An antibody aimed at this site on an ArsR family bacterial regulatory protein from Pseudomonadota has to satisfy mixed chemistry. Leucines and isoleucines lie among histidines, cysteines and glutamates on the helices and loops, while a stretch of strand and loop sets positive charges beside aromatic rings. The problem is to cover nonpolar surface without leaving buried polar groups unpaired.

Target sequence: MKLANIIDFQKALGDETRIRILMVIYQHQLCLCHLAHIFKLANSTLSKHLDILRRNGFIHKRKQGRFHYFYFNSAYQQQLNWLFDILADDEIIQSDQKLVKQLIAQELEHLPEIHAKENIL

Starting antibody Fv: VH: QVQLVQSGAEVKKPGASVKVSCKGSGYDFTLGYMHWVRQAPGQRLEWIGEIDPRDGEAKYNQKFKGRVTLTVDISASTAYMELSSLRSEDTAVYYCARAIPLAYVPRNYYIWGQGTLVTVSS VL: DVVMTQSPLSLPVTPGEPASISCRSSQSLVGDDGISDLNWYLQKPGQSPQLLIYGASYRASGVPDRFSGSGSGTDFTLKISRVEAEDVGVYYCMQDDETPLTFGQGTKVEIK

In silico complex, binder last:
């Protein structure tokens, strides 16, 4: 990794919102509408943060029907383990994780057709 | 349980307008898109358009250019499809269908309303 | 627009026998994850469409395992290993890769 790339890498992590997004996407594959629901942010604001994370290689985007899902780049696991370990007990990060778990619980409660184990990995 | 309940059947004259409602319940109305699809008697299903409930942005099939308007009322958890300048070939069953992006499994899930028959009497 | 073409358009069947329906798209439906954005629906008389298969080969919740989907890219097949009486209706393929969403002509499956 060259000096300019390390600077861009560090600048991408130098934002509270981007770190919170990264910590959520580290454990979950989510679309823009999920992130908008969790963080209460406009689509344009979220898209800018996601683009910064994606261009710097922290996350990938894939198309699934009409939606784009974001997921963690596992090639960066070792470079980011220190960050994930340091933030494991942070109140803001734990609150964000709780919101994701609540969203999933609501899906399972209200969309009973989706919890057939043969169709879900 | 997630349900989509549509307004009742309608009979209209050529040149009139119709507005079909689709009320969602059992899940967050703002997650995903609401699609509208119709099926004329004996014909294939035909996509009319989609609307994002979060910002009200709609995308339309060009076939209906200028005749269809999609709207949402978030406080009532209801989507609307209005079709104007009705013709006899607009006689069809109109469906709302919700595309829900899942967080549990990163896949899309579709839930359909029961359909609304619109008859345009010639 | 993506054109979806089904064959056959009419499929009389004997209960207990296999059935097969073909769907072809005018362009590739392969998404970024290698999964094709192709869905199969059954519409029973007087009912709304019922999702059977999504992502070309994944069965929707509650769908019996006698239904299977295969194919990728532009050519897709729905198979019913042993047709039952409740399987009658019109089957549609649908692509949700891009707008407008487009459906096949439908295949009417009925008992001989």
């Amino acid at each position: 990794m060259k000096l300019a790339n390390i600077i861009d890498f560090q600048k991408a992590l130098g934002d509270e919102t981007r770190i919170r997004i990264l910590m959520v996407i580290y454990q979950h594959q989510l679309c823009l509408c999920h992130l908008a629901h969790i963080f209460k942010l406009a689509n344009s604001t979220l898209s800018k943060h996601l683009d910064i994370l994606r261009r710097n290689g922290f996350i990938h985007k894939r198309k699934q029907g009409r939606f784009h899902y974001f997921y963690f780049n596992s090639a960066y696991q070792q470079q980011l383990n220190w960050l994930f370990d340091i933030l494991a007990d942070d109140e803001i990060i734990q609150s964000d994780q709780k919101l994701v778990k609540q969203l999933i619980a609501q899906e399972l409660e209200h969309l009973p057709e989706i919890h057939a184990k043969e169709n879900i990995l | 349980q997630v349900q989509l309940v549509q307004s009742g059947a309608e009979v209209k004259k050529p040149g009139a307008s119709v507005k079909v409602s689709c009320k969602g319940s059992g899940y967050d109305f703002t997650l995903g898109y609401m699609h509208w699809v119709r099926q004329a008697p004996g014909q294939r299903l035909e996509w009319i358009g989609e609307i994002d409930p979060r910002d009200g942005e709609a995308k339309y099939n060009q076939k209906f250019k200028g005749r269809v308007t999609l709207t949402v009322d978030i406080s009532a958890s209801t989507a609307y499809m209005e079709l104007s300048s009705l013709r006899s070939e607009d006689t069809a069953v109109y469906y709302c269908a919700r595309a829900i992006p899942l967080a549990y499994v990163p896949r899309n899930y579709y839930i359909w309303g029961q359909g609304t028959l619109v008859t345009v009497s010639s | 627009d993506v054109v979806m073409t089904q064959s056959p358009l009419s499929l009389p069947v004997t209960p207990g026998e296999p059935a097969s329906i073909s769907c072809r798209s005018s362009q590739s439906l392969v998404g970024d994850d290698g999964i094709s954005d192709l869905n199969w629906y059954l519409q029973k008389p007087g009912q709304s469409p019922q999702l059977l298969i999504y992502g070309a080969s994944y069965r929707a919740s509650g769908v019996p395992d006698r239904f299977s989907g295969s194919g990728s890219g532009t050519d897709f097949t729905l198979k019913i290993s042993r047709v039952e009486a409740e399987d009658v209706g019109v089957y549609y393929c649908m692509q949700d890769d891009e707008t407008p969403l487009t459906f096949g002509q439908g295949t009417k499956v009925e008992i001989k």

All structures and outcomes here come from a structural model, so they are plausible predictions that no measurement has checked. Numbering is sequential along each chain. Each trial is compared with the working design, the best one up to that point.

Trial 1 combines heavy-chain L102Y+P106E+Y109N with light-chain D32R, and predicted binding is much weaker. In the starting design, heavy-chain L102, P106 and Y109, all in CDR-H3, cover target residues including Y69, E107 and I114, while light-chain D32 lies against target R62. The variant cannot be placed reliably, so its contacts are unknown. Repulsion between the new arginine and target R62 is one possible cause. The swaps are dropped.

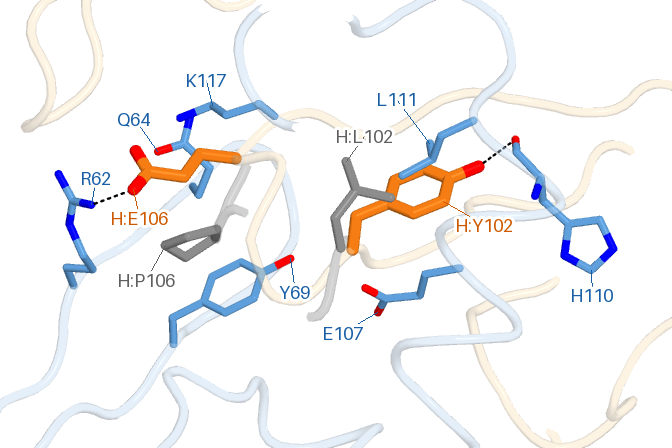
Heavy-chain L102Y+P106E near target R62, Y69 and E107, with old side chains in gray, new ones in orange and target residues in blue. The close-ups each come from a single predicted structure, whose polar contacts are dashed; a bond that most other predictions lack is treated as absent in the text.

Trial 2, heavy-chain A103Y+Y109H, is expected to give a much weaker binder. In CDR-H3, tyrosine 103 keeps the backbone hydrogen bond to target E107 but trades alanine's contacts with target H34 and L103 for H28, L30 and I104. Histidine 109 only grazes target I114, where the tyrosine rested. Either swap could be responsible, and neither is kept.

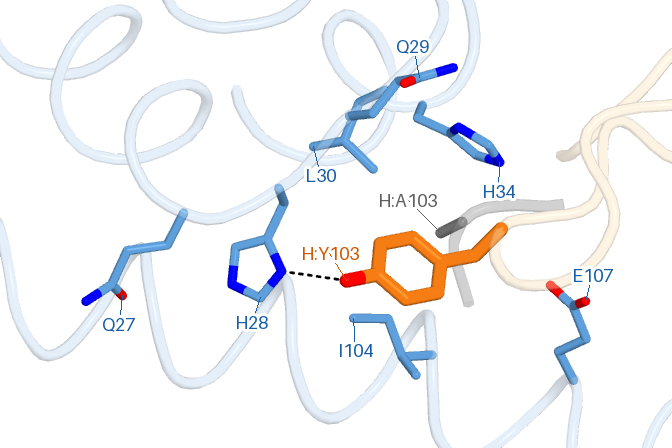
Heavy-chain A103Y with target H28, L30, H34, I104 and E107.

In trial 3, heavy-chain L31V+H35D and light-chain D32E+T99E weaken predicted binding. The shorter valine in CDR-H1 still reaches target H37 but loses C33 and H34. Light-chain E32 lacks the aspartate's hydrogen bond to the target K63 backbone, and light-chain E99 has little of threonine's contact with target R66. Heavy-chain D35 gains a salt bridge to that arginine, apparently too little compensation in a complex that also settles differently. The starting design stays.

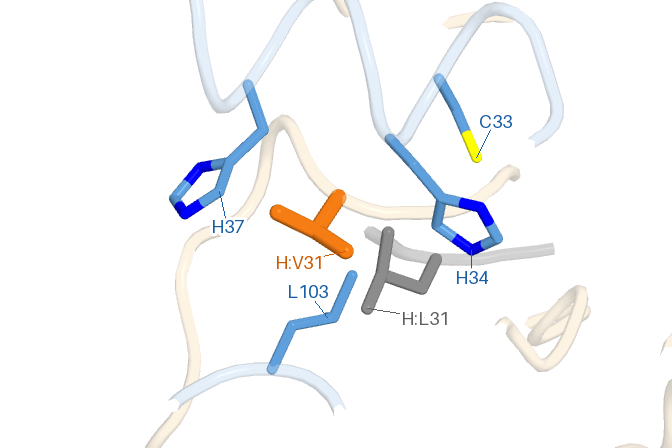
Heavy-chain L31V with target C33, H34 and H37.

Trial 4 makes the single swap heavy-chain A103I, and predicted binding is stronger. Isoleucine retains alanine's contacts with target H34 and L103 and the backbone bond to E107, and adds packing against target L30, I104 and E107. A branched hydrocarbon probably fills nonpolar space that a methyl group leaves open. A103I enters the working design.

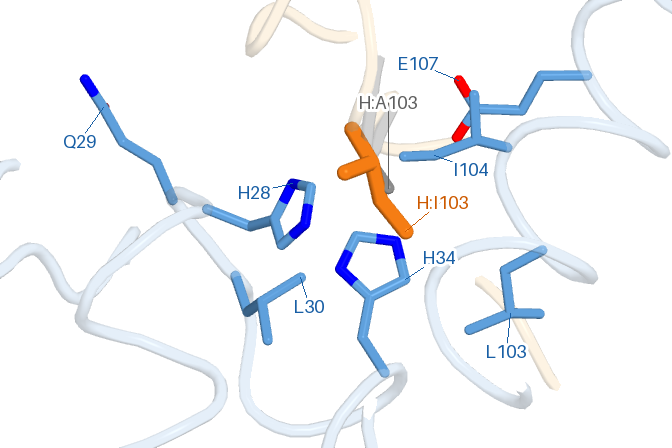
Heavy-chain A103I among target L30, H34, L103, I104 and E107.

With heavy-chain A99S, trial 5 yields a design expected to be a weaker binder. Alanine, at the base of CDR-H3, sits against target F67, whereas serine finds no lasting partner on the target. The antibody also repositions, and heavy-chain V2 loses target H110 and L111. A hydroxyl may be poorly suited to this spot beside a phenyl ring, and alanine is retained.

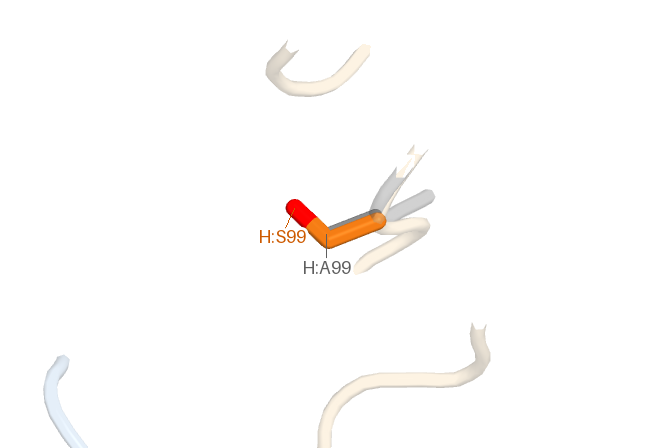
Heavy-chain A99S, with the old binder overlaid on the new pose.

Trial 6 introduces heavy-chain Y27W+H35W+I103R+N108Y, leaving predicted binding far weaker. Arginine 103 loses target H34 and L103 and brings a charge next to target L30 and I104. Tyrosine 108 keeps target F67 but gives up asparagine's hydrogen bonds to Q64. In CDR-H1, tryptophan 27 exchanges target L111 for H110, and tryptophan 35 makes no consistent target contact. Charge in a nonpolar patch is a plausible cost, though it is not tested alone. Nothing carries forward.

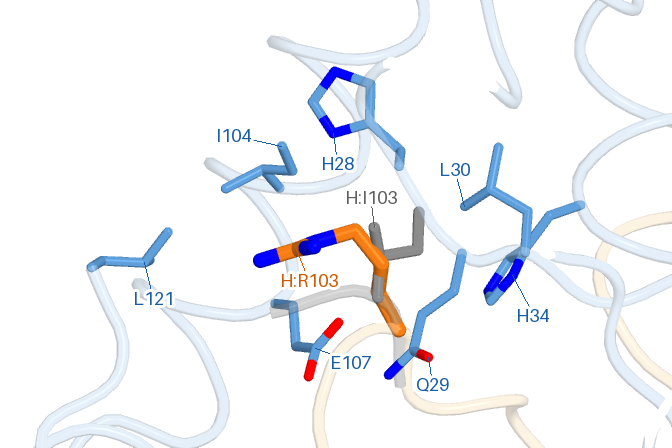
Heavy-chain I103R with target L30, H34, I104 and E107.

Trial 7 joins heavy-chain Y104L+P106G+N108S to light-chain D33G, and the result is expected to be a stronger binder. Leucine 104 keeps target I104 and reaches L108 and H115, although tyrosine's contact with target I114 and backbone bond to E107 are absent here. The smaller residues shed contacts: glycine 106 with target Q29 and Y69, serine 108 with target Q64, and light-chain G33 its salt bridge with target R62. Meanwhile, light-chain D32 gains a bond from its backbone to that of target K63. The loops may settle better with less bulk, but no single swap can be credited. All four join the working design.

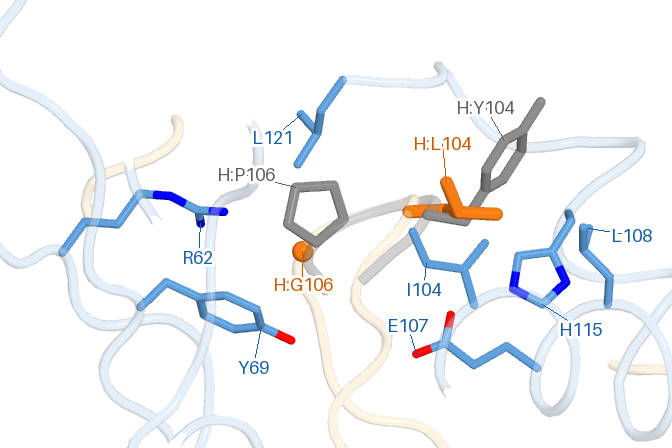
Heavy-chain Y104L+P106G with target R62, Y69, I104, L108 and H115.

For trial 8, light-chain G31Y+Y54E+S61W+L101Y, predicted binding is weaker. The new aromatics replace residues that hardly reach the target: tyrosine 31 meets target K63 and H68, tryptophan 61 covers target E113, I114, K117 and E118, and tyrosine 101 hydrogen-bonds to target R66. However, framework position 54 leaves target I114 and E118 for Q64 and G65, and heavy-chain D28 loses its bond to target H37. The contacts do not clearly explain the outcome, and the set is discarded.

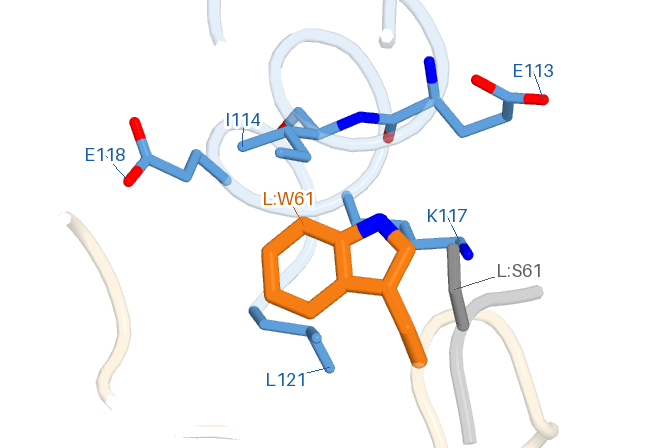
Light-chain S61W near target E113, I114, K117 and E118, with the old binder overlaid on the new pose.

Heavy-chain D28I+R107L, trial 9, makes predicted binding stronger. In CDR-H1, isoleucine replaces a hydrogen bond to target H37 with packing against H37 and Q106. In CDR-H3, leucine preserves arginine's contact with target Q64 and backbone bond to Y69, while losing a salt bridge to target E118. Charged groups are costly to pull out of water, so nonpolar packing may be the better bargain at one or both positions. Both swaps are kept.

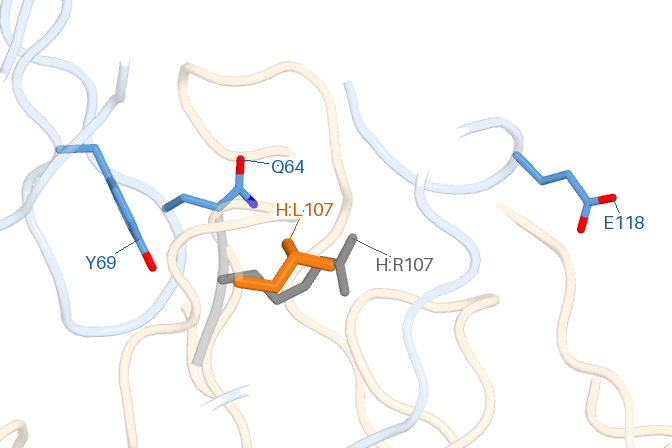
Heavy-chain R107L with target Q64, Y69 and E118.

Trial 10 tests heavy-chain Y33E+I100V+L104P+G106I and is expected to produce a weaker binder. Proline 104 has no amide hydrogen to donate, and the backbone bond to target E107, present in the working design, disappears along with most of leucine's contact with target I104, L108 and I114. Glutamate 33 loses target R66, and valine 100 loses target L111. Isoleucine 106 gains target Q29 and Y69, seemingly without offsetting these losses. The working design is unchanged.

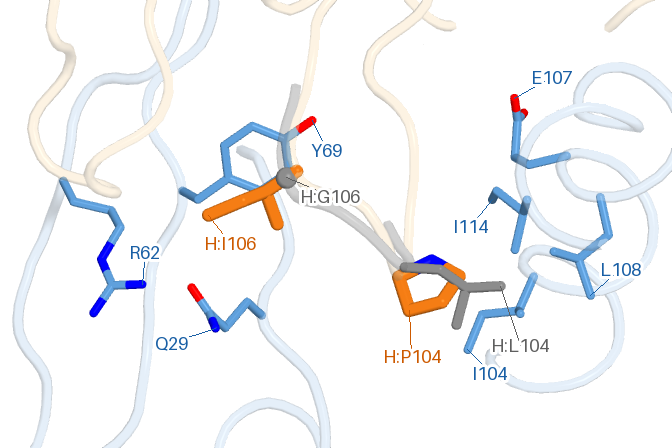
Heavy-chain L104P+G106I with target Q29, Y69, I104, E107 and L108.

In trial 11, heavy-chain E50Y leaves predicted binding about the same. The CDR-H2 glutamate forms a salt bridge with target R66, which tyrosine merely brushes. Light-chain D97 and T99 pick up contacts with that arginine, perhaps making up the difference. Glutamate stays.

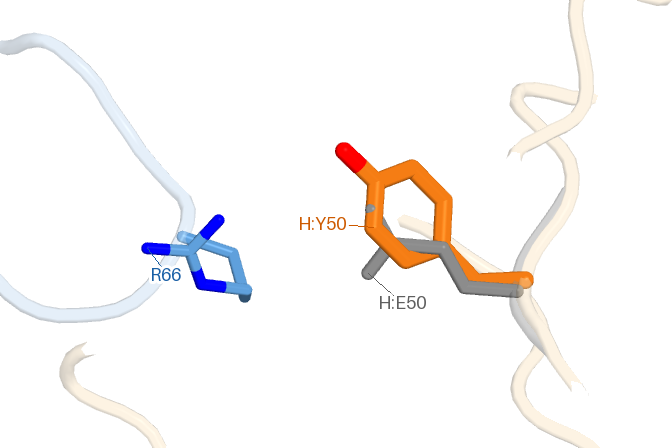
Heavy-chain E50Y beside target R66.

Trial 12, heavy-chain L104V, is expected to bind about as well as the working design. Valine keeps the backbone bond to target E107 and the contact with L108, but no longer reaches target I104 or I114. This suggests that a smaller aliphatic residue suffices here. The swap is not adopted.

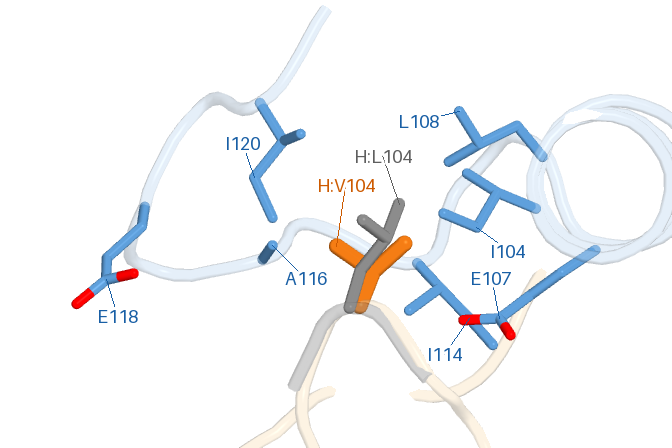
Heavy-chain L104V with target I104, E107, L108 and I114.

Trial 13 pairs heavy-chain R54K+I100V, with essentially no change in predicted binding. Lysine in CDR-H2 rests against target N43, without arginine's hydrogen bond to it or contacts with target C33 and A36. Valine lets go of target L111, which heavy-chain Y109 now contacts, possibly in compensation. Neither swap is carried forward.

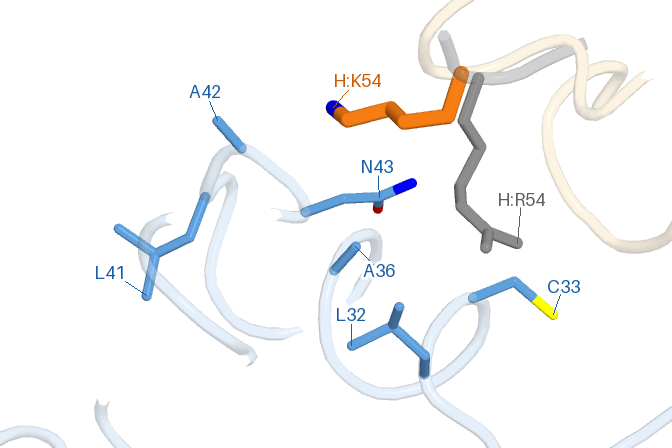
Heavy-chain R54K with target C33, A36 and N43.

In trial 14, heavy-chain Y27Q+I103H and light-chain D96E+T99G make predicted binding much weaker. Histidine 103 adds a backbone bond to target Q29 but loses H34 and L103, as tyrosine and arginine do at this position. Glutamine 27 gives up the ring's contacts with target Q106 and L111. In CDR-L3, position 96 moves from target R66 to G65, while position 99 remains marginal. Lost heavy-chain packing is a likely cause, and the swaps are set aside.

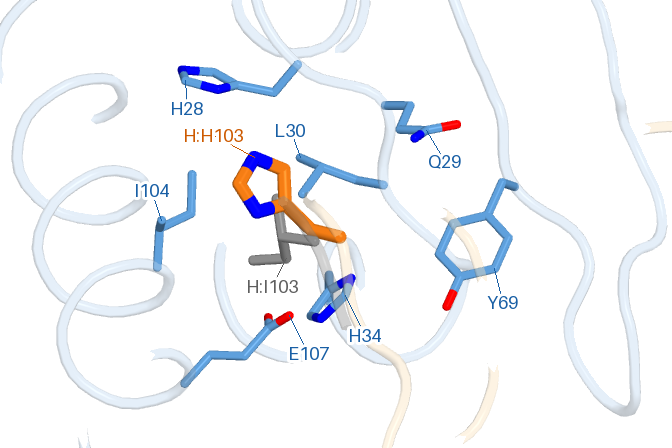
Heavy-chain I103H with target Q29, L30, H34, I104 and E107.

Trial 15 makes only heavy-chain Y109L, and the design is expected to be a far weaker binder. Tyrosine lies against target P112, while leucine has no stable hold on the target. Elsewhere, heavy-chain Y33 loses target R66 and F67, and heavy-chain Y27 loses target Q106. So large an effect suggests that the ring also supports the arrangement of the binding loops. Tyrosine is retained.

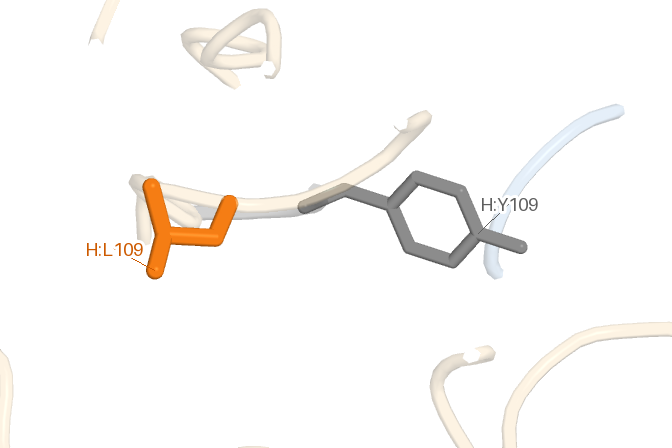
Heavy-chain Y109L, with the old binder overlaid on the new pose.

The best design overall is the one from trial 9, carrying heavy-chain D28I+A103I+Y104L+P106G+R107L+N108S and light-chain D33G. Its interface is modelled with confidence, and its predicted binding is much stronger than that of the starting design.

Final sequence: VH: QVQLVQSGAEVKKPGASVKVSCKGSGYIFTLGYMHWVRQAPGQRLEWIGEIDPRDGEAKYNQKFKGRVTLTVDISASTAYMELSSLRSEDTAVYYCARAIPLILVGLSYYIWGQGTLVTVSS VL: DVVMTQSPLSLPVTPGEPASISCRSSQSLVGDGGISDLNWYLQKPGQSPQLLIYGASYRASGVPDRFSGSGSGTDFTLKISRVEAEDVGVYYCMQDDETPLTFGQGTKVEIK

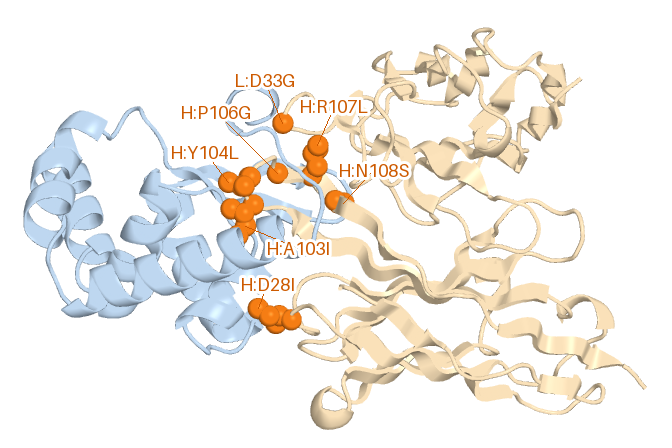
The whole final complex, with the target in pale blue, the binder in pale orange and side chains that differ from the start as orange spheres.

For this target, the predictions favor a largely nonpolar CDR-H3 whose backbone supplies hydrogen bonds to target H34, Y69 and E107. The clearest preferences are on the heavy chain: isoleucine at 103, against target L30, H34, L103 and I104; alanine over serine at 99, beside target F67; and tyrosine at 109. Heavy-chain 104 accepts leucine or valine against target L108. Nonpolar residues at heavy-chain 28 and 107, and small ones at heavy-chain 106 and 108 and light-chain 33, are favored only as parts of combined swaps. Heavy-chain Y27, L31, Y33, P101 and L102 supply further packing, while light-chain D32, D37 and D97 hydrogen-bond along target K63 to G65.

The salt bridge from heavy-chain E50 appears replaceable, and added light-chain aromatics bring no predicted benefit in the combination tried. The predictions argue most directly against serine at heavy-chain 99 and leucine at 109. With less certainty, because other swaps accompany them, they also argue against aromatic or charged residues at heavy-chain 103 and proline at 104.